The target was immunity protein 27 of a polymorphic toxin system from Pseudomonadota, possibly just one domain of the full protein. Its binding site combined strand residues such as W16, V23, Q25, V45 and W50, a helix carrying C29, Q33, I36 and D37, and a long loop running from Y67 through H73, G74 and G75 to P78. That gave a binder aromatic and aliphatic surfaces to lie against, exposed backbone for hydrogen bonds, and negative charges at D37 and D44.

Target sequence: MNRKPNIKEAVLIGNWIEKDGSVIQDSVCEQIQWLIDSYFKLIDVNGNNWSALYKNPDDGSYWELTYPKSHMHGGGPPTLQRISEDEAYNRYNVGSSQ

The binder was a nanobody of 125 residues, numbered here sequentially along the chain instead of by an antibody scheme.

Starting sequence: DVQLVESGGGLVNPGGSLRLSCAASGRTLAVRSMGWFRQAPGKEREFVVAIAPGGRTEDAVSLEGRFTISRDNAKNTVYLQINSLRPEDTAVYYCASLKLFAYFDDLSESDVKYWGQGTLVTVSS

Co-folded model of the target and the binder:
């Protein structure tokens, strides 16, 4: 689903759902996929933690991709969460990327 | 854009081992699920093994643990270690970047975002 976050959204929590005996991704997973593939700008990747930092090009906000249920078979669904500039600088190499 | 290039295929004797490599252009492999598929002559392409967010790996049960995936983040490279090779392992092996949120049960081609070009493994009979 090709939808930008509205100003009230600070977290997008993807889920896997069961339909007719199959596991499929929900619409928030699809939204996260579109945001990170087509709209948000990749800033940095922490491969050891399986996380990544993105920036919303319209308002400059920072968003972190994580897998909070990574213990699940298949690594679990993603979460994309707005974080503060301070948190972004603390966790990622942000300072000179612009 | 992601380009995946496999290498390391060749002719091997039964019981031997082989290590395939998959080099990727781009930096996003570190947070994507990666996998290996194979296609034997006259058969459909089938799932072999994958590595998921958090580092968890899953393999096709029928392969009896003979196939191991690993990842080297510094080289942006994924490996497939194949042990105890059998003639029925003869196939073209494909590296695959999976959809970010692929569920690993019954993985199929529909779960793949980007395919490599493939590398041929031939096990003599």

Every structure and every effect on binding below was computed, and none was measured.

At the start, the binder's CDR1 formed salt bridges from R27 to the target's D44 and from R32 to its D37, while V31 lay against the target's W50. In CDR2, P53 rested on the target's W50 and Y67. CDR3 spread L100, F101, Y103 and F104 across the helix, strands and loop. Each trial mutated the binder's best design so far, called the template.

Trial 1 was A102P in CDR3. In this variant, the predicted bond with the target was weaker than in the template. A102 had only grazed the target's G74, and with proline the binder could not be placed reliably. Proline restricts the backbone and removes an amide hydrogen, so it may have disturbed the shape this version of CDR3 needed. A102 stayed.

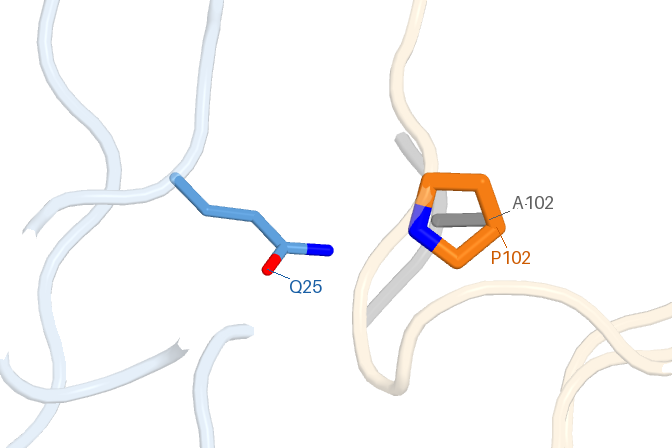
A102P near the target's Q25, with the old side chain in gray, the new one in orange and target residues in blue. Here and below, any dashes link polar atoms that lie close in one sampled model; the text counts only contacts that most of the models share.

Trial 2 made F101N, next door. With it, the binder was predicted to hold the target less firmly. The phenylalanine had been nestled among the target's Q25, C29, I32, Q33 and P78, whereas the variant had no trustworthy binding geometry. A small polar amide probably could not replace the ring's contribution in this loop, and the template was unchanged.

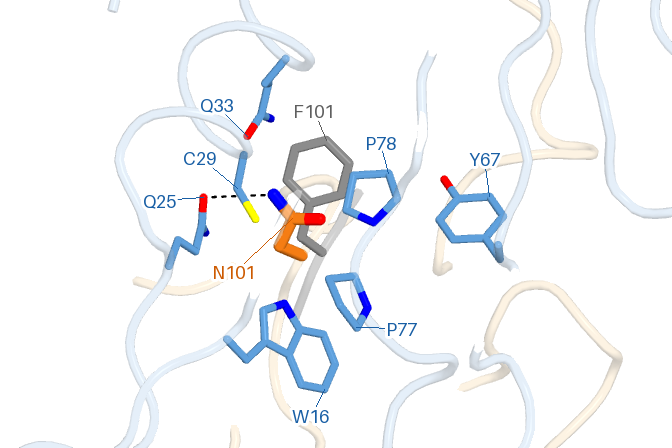
F101N with the target's W16, Q25, C29, Q33, Y67 and P78.

Trial 3 put F101E at the same position. Against the template, this variant lost heavily on predicted affinity, and its position on the target was again uncertain. Besides giving up the ring, it may have brought a charge toward the target's nonpolar C29, I32 and P78, where shedding water would be costly. It was dropped.

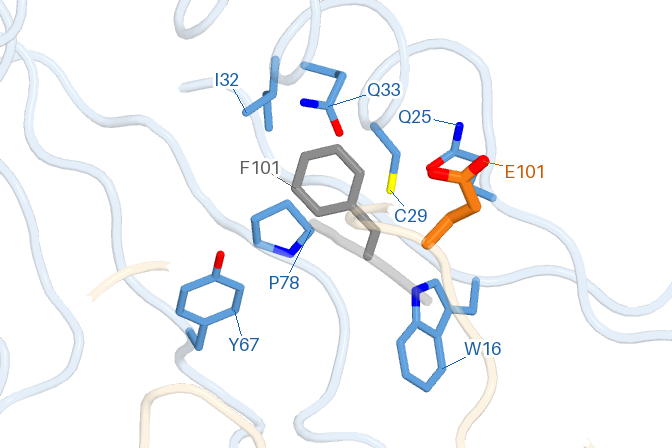
F101E laid onto the template's pose, with the target's Q25, C29, I32, Q33 and P78.

Trial 4 evaluated R56S in CDR2. This binder was predicted to bind more weakly than the template. R56 had only brushed the target's H71 and M72, and the serine variant gave no dependable model of the complex. Such light contacts do not explain the loss, but the arginine stayed.

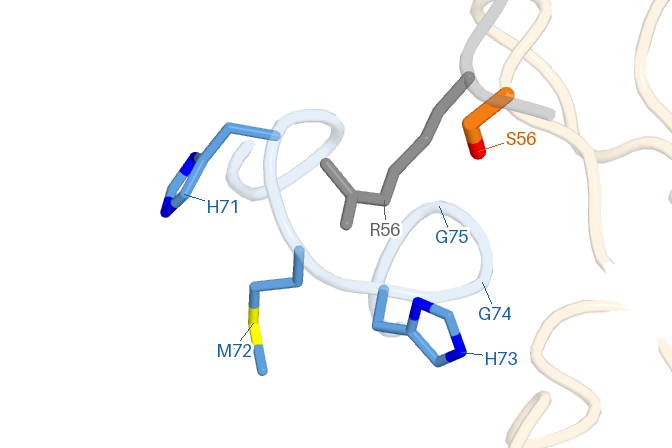
R56S beside the target's loop from H71 to G75.

Trial 5 combined P53L and G54I in CDR2 with K99L and F104Q in CDR3. Placed in the template, the set appeared strongly unfavorable to predicted binding. P53 had sat on the target's W50 and Y67, and F104 on its H73 and G74. G54 had been in light contact with the target's W50 and S70, and K99 with its Q33. No convincing pose remained. Replacing both a proline and a glycine could have reshaped CDR2, though no single mutation can be blamed. All were discarded.

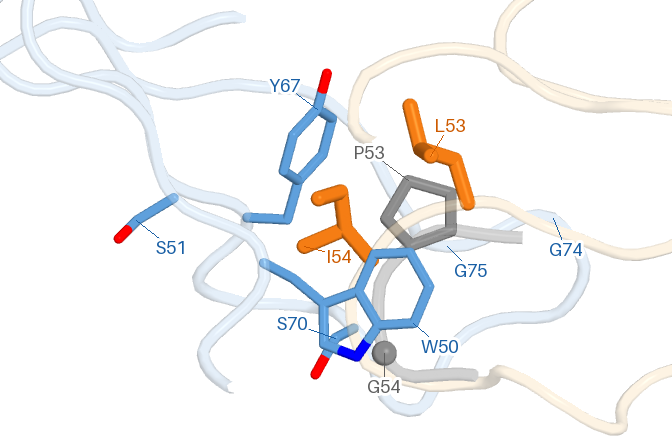
P53L and G54I with the target's W50, Y67, S70, G74 and G75.

Trial 6 brought together S33G in CDR1, A52M and E58Y in CDR2, and L100Y in CDR3. With these, binding was expected to increase relative to the template. The binder's G33 lightly touched the target's W50, where serine had made no lasting contact, and M52 lay on the target's G74 as alanine had. Y58 traded glutamate's hydrogen bond to the target's H73 for one to the G74 backbone, and rested against both residues. Y100 kept leucine's contact with the target's I36 but lost the Y67 contact and the backbone hydrogen bond to Q33.

Better coverage of the glycine-rich loop may have helped, but the credit belongs to the group. This variant became the template.

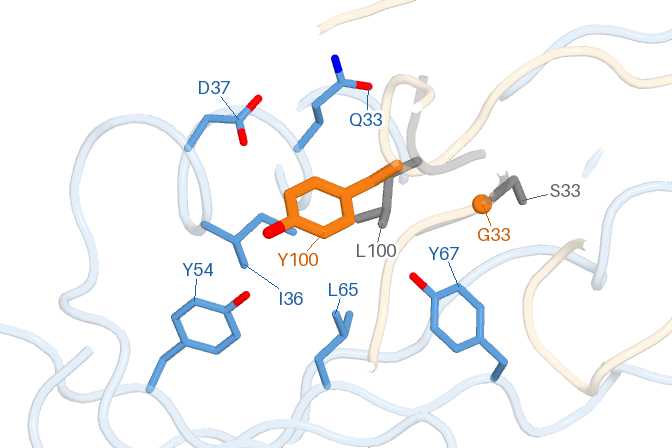
L100Y and S33G with the target's Q33, I36, D37, L65 and Y67.

Trial 7 was I51V in CDR2. The modelled bond with the target was about as strong as in the template. Valine sat more closely against the target's W50 than isoleucine had, despite being a carbon smaller. Either branched hydrophobic side chain seemed adequate, and I51 was retained.

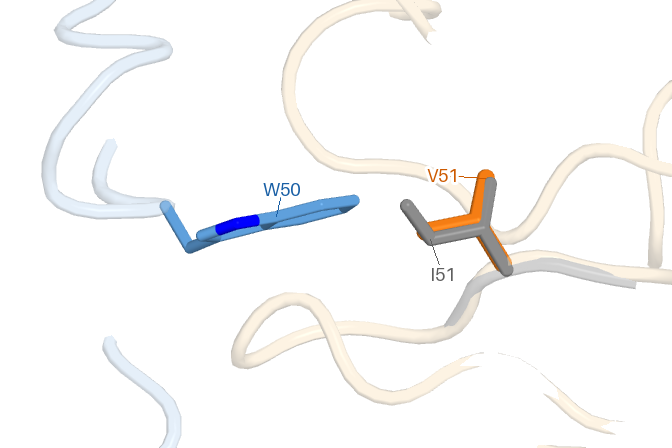
I51V next to the target's W50.

Trial 8 made R27K in CDR1, and the binder was predicted to hold the target just as firmly. Lysine preserved the salt bridge to the target's D44 and the contact with V45, and added a contact with Q98 and a hydrogen bond to S96. Those additions, at the target's probably mobile tail, brought no clear benefit. The shared positive charge may have been what mattered, and R27 remained.

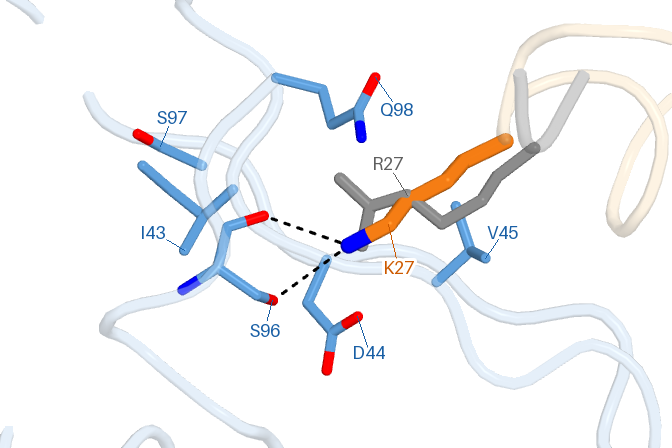
R27K with the target's D44, V45, S96 and Q98.

Trial 9 introduced P53I, which lost to the template on predicted affinity. Proline had fitted against the target's W50, Y67 and G75. Isoleucine kept the aromatic partners but lost G75, and a new hydrogen bond from the binder's Y58 to the target's H73 did not compensate. Proline's compact ring and fixed backbone probably suited this spot in a way that hydrophobicity alone could not, and it stayed.

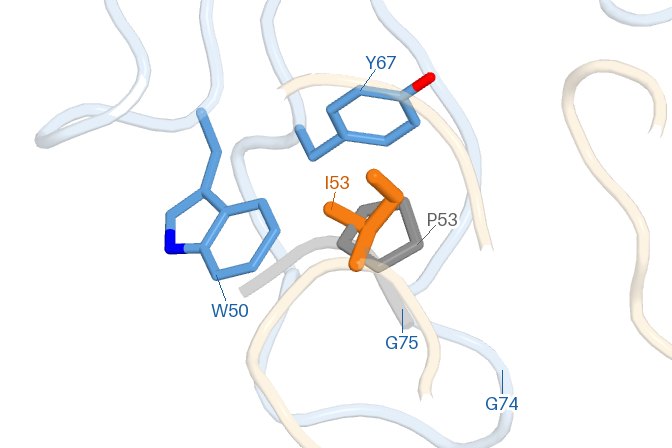
P53I with the target's W50, Y67, G74 and G75.

Trial 10 evaluated P53S, Y100L, F104H and K113H together. This binder was expected to bind more weakly than the template. S53 kept proline's partners and added a hydrogen bond to the target's G75 backbone. L100 recovered the backbone hydrogen bond to the target's Q33 and touched Q33, I36, Y67 and P78. H104 lost phenylalanine's faint contact with the target's H73, while H113, like lysine, only skimmed its D37. The binder's R56 also gained a hydrogen bond to the target's S70 backbone. The interface looked richer, so the contacts do not account for the decline. None of these mutations was kept.

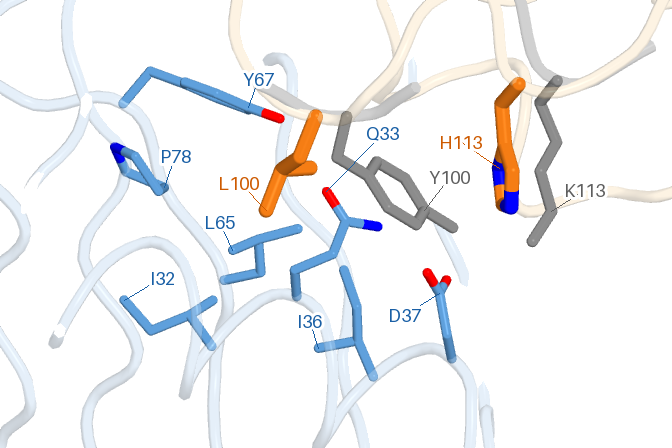
Y100L and K113H with the target's Q33, I36, D37, Y67 and P78.

Trial 11 placed Y103M in CDR3, where it seemed inconsequential for predicted binding. In this template the tyrosine only just reached the target's V23, and methionine made no stable contact. There was apparently little to lose, and the template stood.

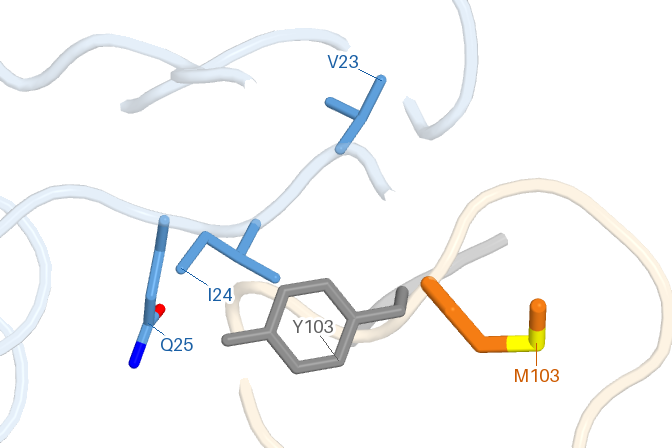
Y103M near the target's V23, I24 and Q25.

Trial 12 was F101T, and with it binding was expected to increase relative to the template. F101 had by now kept only the target's C29 and P78 as partners. Threonine merely brushed the target's W16 and G74, but the binder's neighboring Y100 gained contacts with Q25 and C29. Removing one ring seems to have let the other move in. The weaker asparagine and glutamate variants had leucine at position 100, which may explain the difference, although threonine's own shape could also matter. T101 was carried forward.

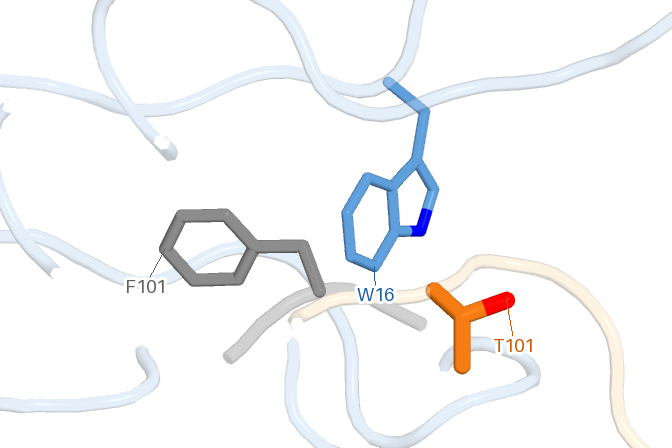
F101T near the target's W16, with the old binder laid onto the new pose.

Trial 13 returned to A102P. In this variant, the predicted bond with the target was stronger than in the template. A102 now lay against the target's W16 and V23, and proline held both and added I24. The mutation had weakened predicted binding in trial 1, when this position had little to touch. With CDR3 seated differently, proline's nonpolar ring had a surface to cover, and its rigidity may have steadied the loop. P102 joined the template.

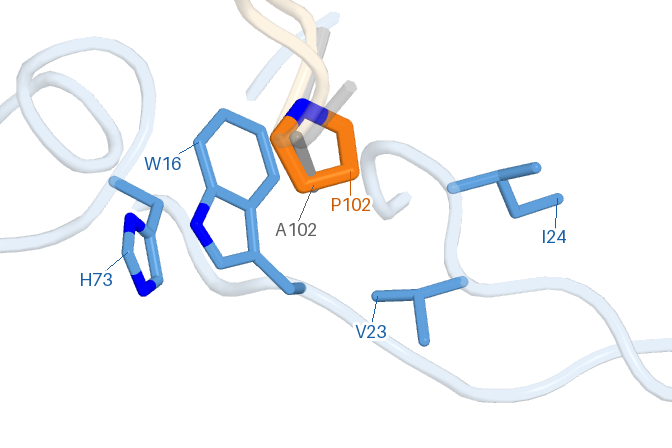
A102P with the target's W16, V23, I24 and H73.

Trial 14 made K99T in CDR3, and the binder was predicted to hold the target about as firmly as before. Lysine's glancing contact with the target's Q33 gave way to a hydrogen bond with Q25. An exposed hydrogen bond often just replaces one with water, which may be why little changed. K99 stayed.

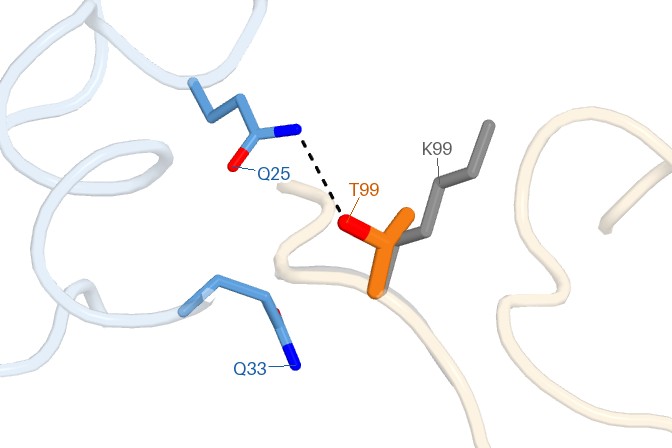
K99T with the target's Q25 and Q33.

Trial 15 introduced Y103R, which won against the template on predicted affinity. Tyrosine had rested on the target's V23 and hydrogen bonded to its backbone, while arginine only grazed the target's G74. The contacts do not explain the gain. A positive charge might suit this acidic target, an idea compatible with neutral methionine's earlier lack of effect, but no salt bridge appeared. R103 was adopted.

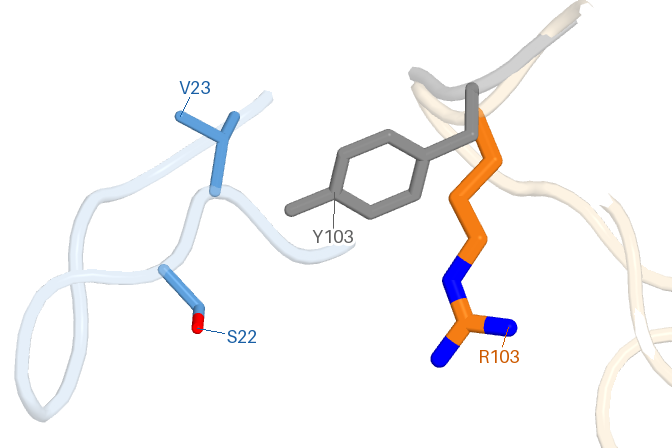
Y103R near the target's S22 and V23.

Trial 16 evaluated V31F and R32G in CDR1 with T101K and Y114R in CDR3. This binder was predicted to bind far more weakly than the template, and it could not be positioned with any certainty. V31 had been tucked among the target's W50, S51, A52 and L65, with a backbone hydrogen bond to Y67, and R32 had paired with the target's D37. T101 had lightly touched the target's W16, H73 and G74, and Y114 its D37. Crowding by phenylalanine in valine's niche is a plausible cause, but it was not tested alone. The set was dropped.

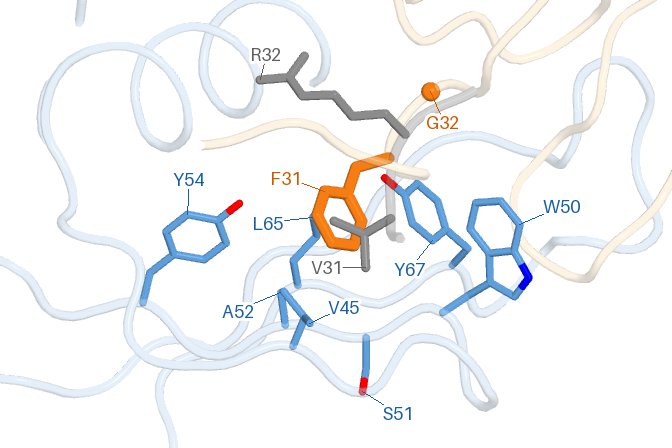
V31F and R32G laid onto the template's pose, with the target's W50, S51, A52, L65 and Y67.

Trial 17 placed Y100E in the template, where it appeared unfavorable to predicted binding. Y100 had settled among the target's W16, C29, Q33, Y67 and P78, with a hydrogen bond to Y67. Glutamate kept that bond, still touched Q33 and Y67, and added a backbone hydrogen bond to Q25, but it lost W16, C29 and P78. The binder's R56 and Y58 also gained hydrogen bonds to the target's H73. These polar gains apparently could not replace a ring covering nonpolar surface, so Y100 remained.

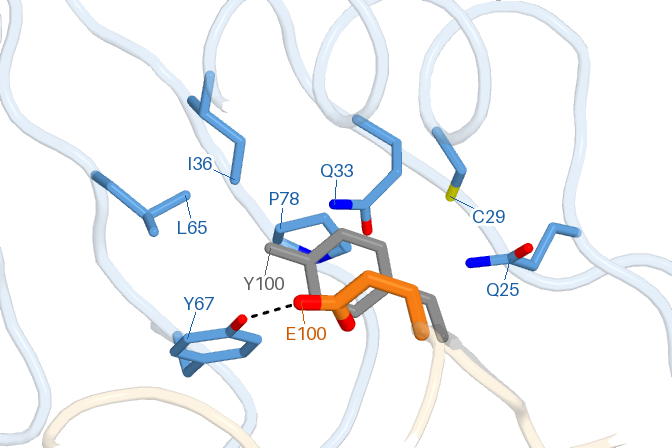
Y100E with the target's Q25, C29, Q33, Y67 and P78.

Trial 18 was R32L in CDR1, and binding was expected to stay level with the template. The salt bridge to the target's D37 disappeared, and leucine made only light contact with the target's I36, W50 and Y67. Either the bridge contributed little or the nonpolar contacts offset its loss. This also suggests that losing the bridge was not enough to explain trial 16. R32 was retained.

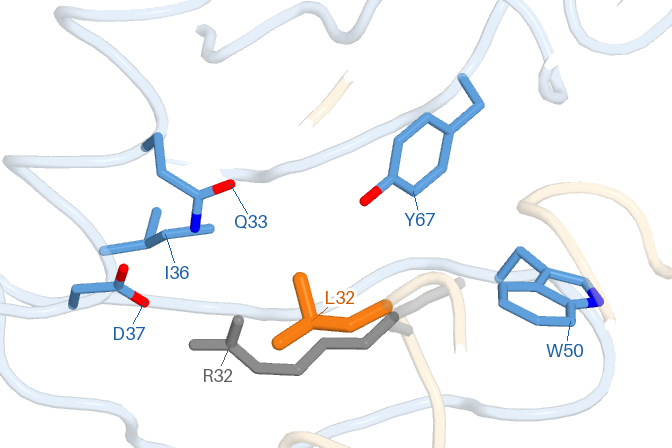
R32L with the target's I36, D37, W50 and Y67.

The best design was the one from trial 15, carrying S33G, A52M, E58Y, L100Y, F101T, A102P and Y103R. Its predicted binding was far better than that of the starting design, and its interface was modelled with confidence.

Final sequence: DVQLVESGGGLVNPGGSLRLSCAASGRTLAVRGMGWFRQAPGKEREFVVAIMPGGRTYDAVSLEGRFTISRDNAKNTVYLQINSLRPEDTAVYYCASLKYTPRFDDLSESDVKYWGQGTLVTVSS

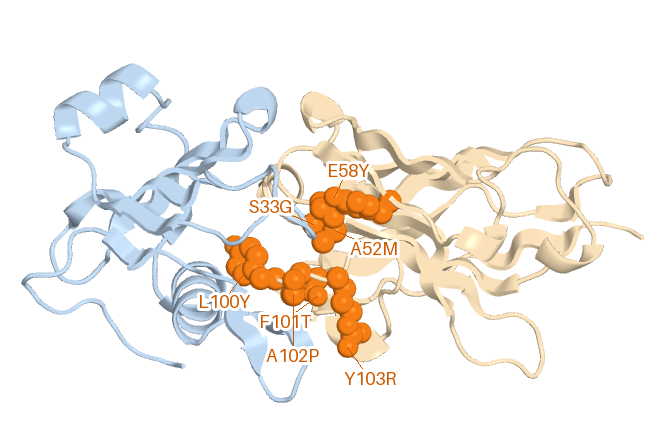
The final complex, with the target in pale blue, the binder in pale orange and side chains that differ from the start as orange spheres.

For this target, the predictions favor well-fitted nonpolar contacts around its W50, Y67 and W16. In the binder's CDR3, that means tyrosine at 100 reaching the target's C29, Y67 and P78, a small threonine at 101 to leave it room, and proline at 102 against the target's W16, V23 and I24. These choices appear linked, since proline hurt in the starting loop. Arginine was preferred at 103, for unclear reasons.

Around the target's W50, the modelled interface rested on the binder's compact V31 and P53, with framework R71 alongside, hydrogen bonded to the target's G47 backbone. The binder's M52, R56 and F104 met the target's loop from H71 to G74. Either arginine or lysine served at 27 opposite the target's D44, and binder positions 32, 51 and 99 tolerated the alternatives tried.

The predictions argue against glutamate at 100, isoleucine at 53 and, at least in the starting design, serine at 56 or asparagine or glutamate at 101. They also counsel caution with bulk at 31, and with any trade of a snug nonpolar fit for extra hydrogen bonds.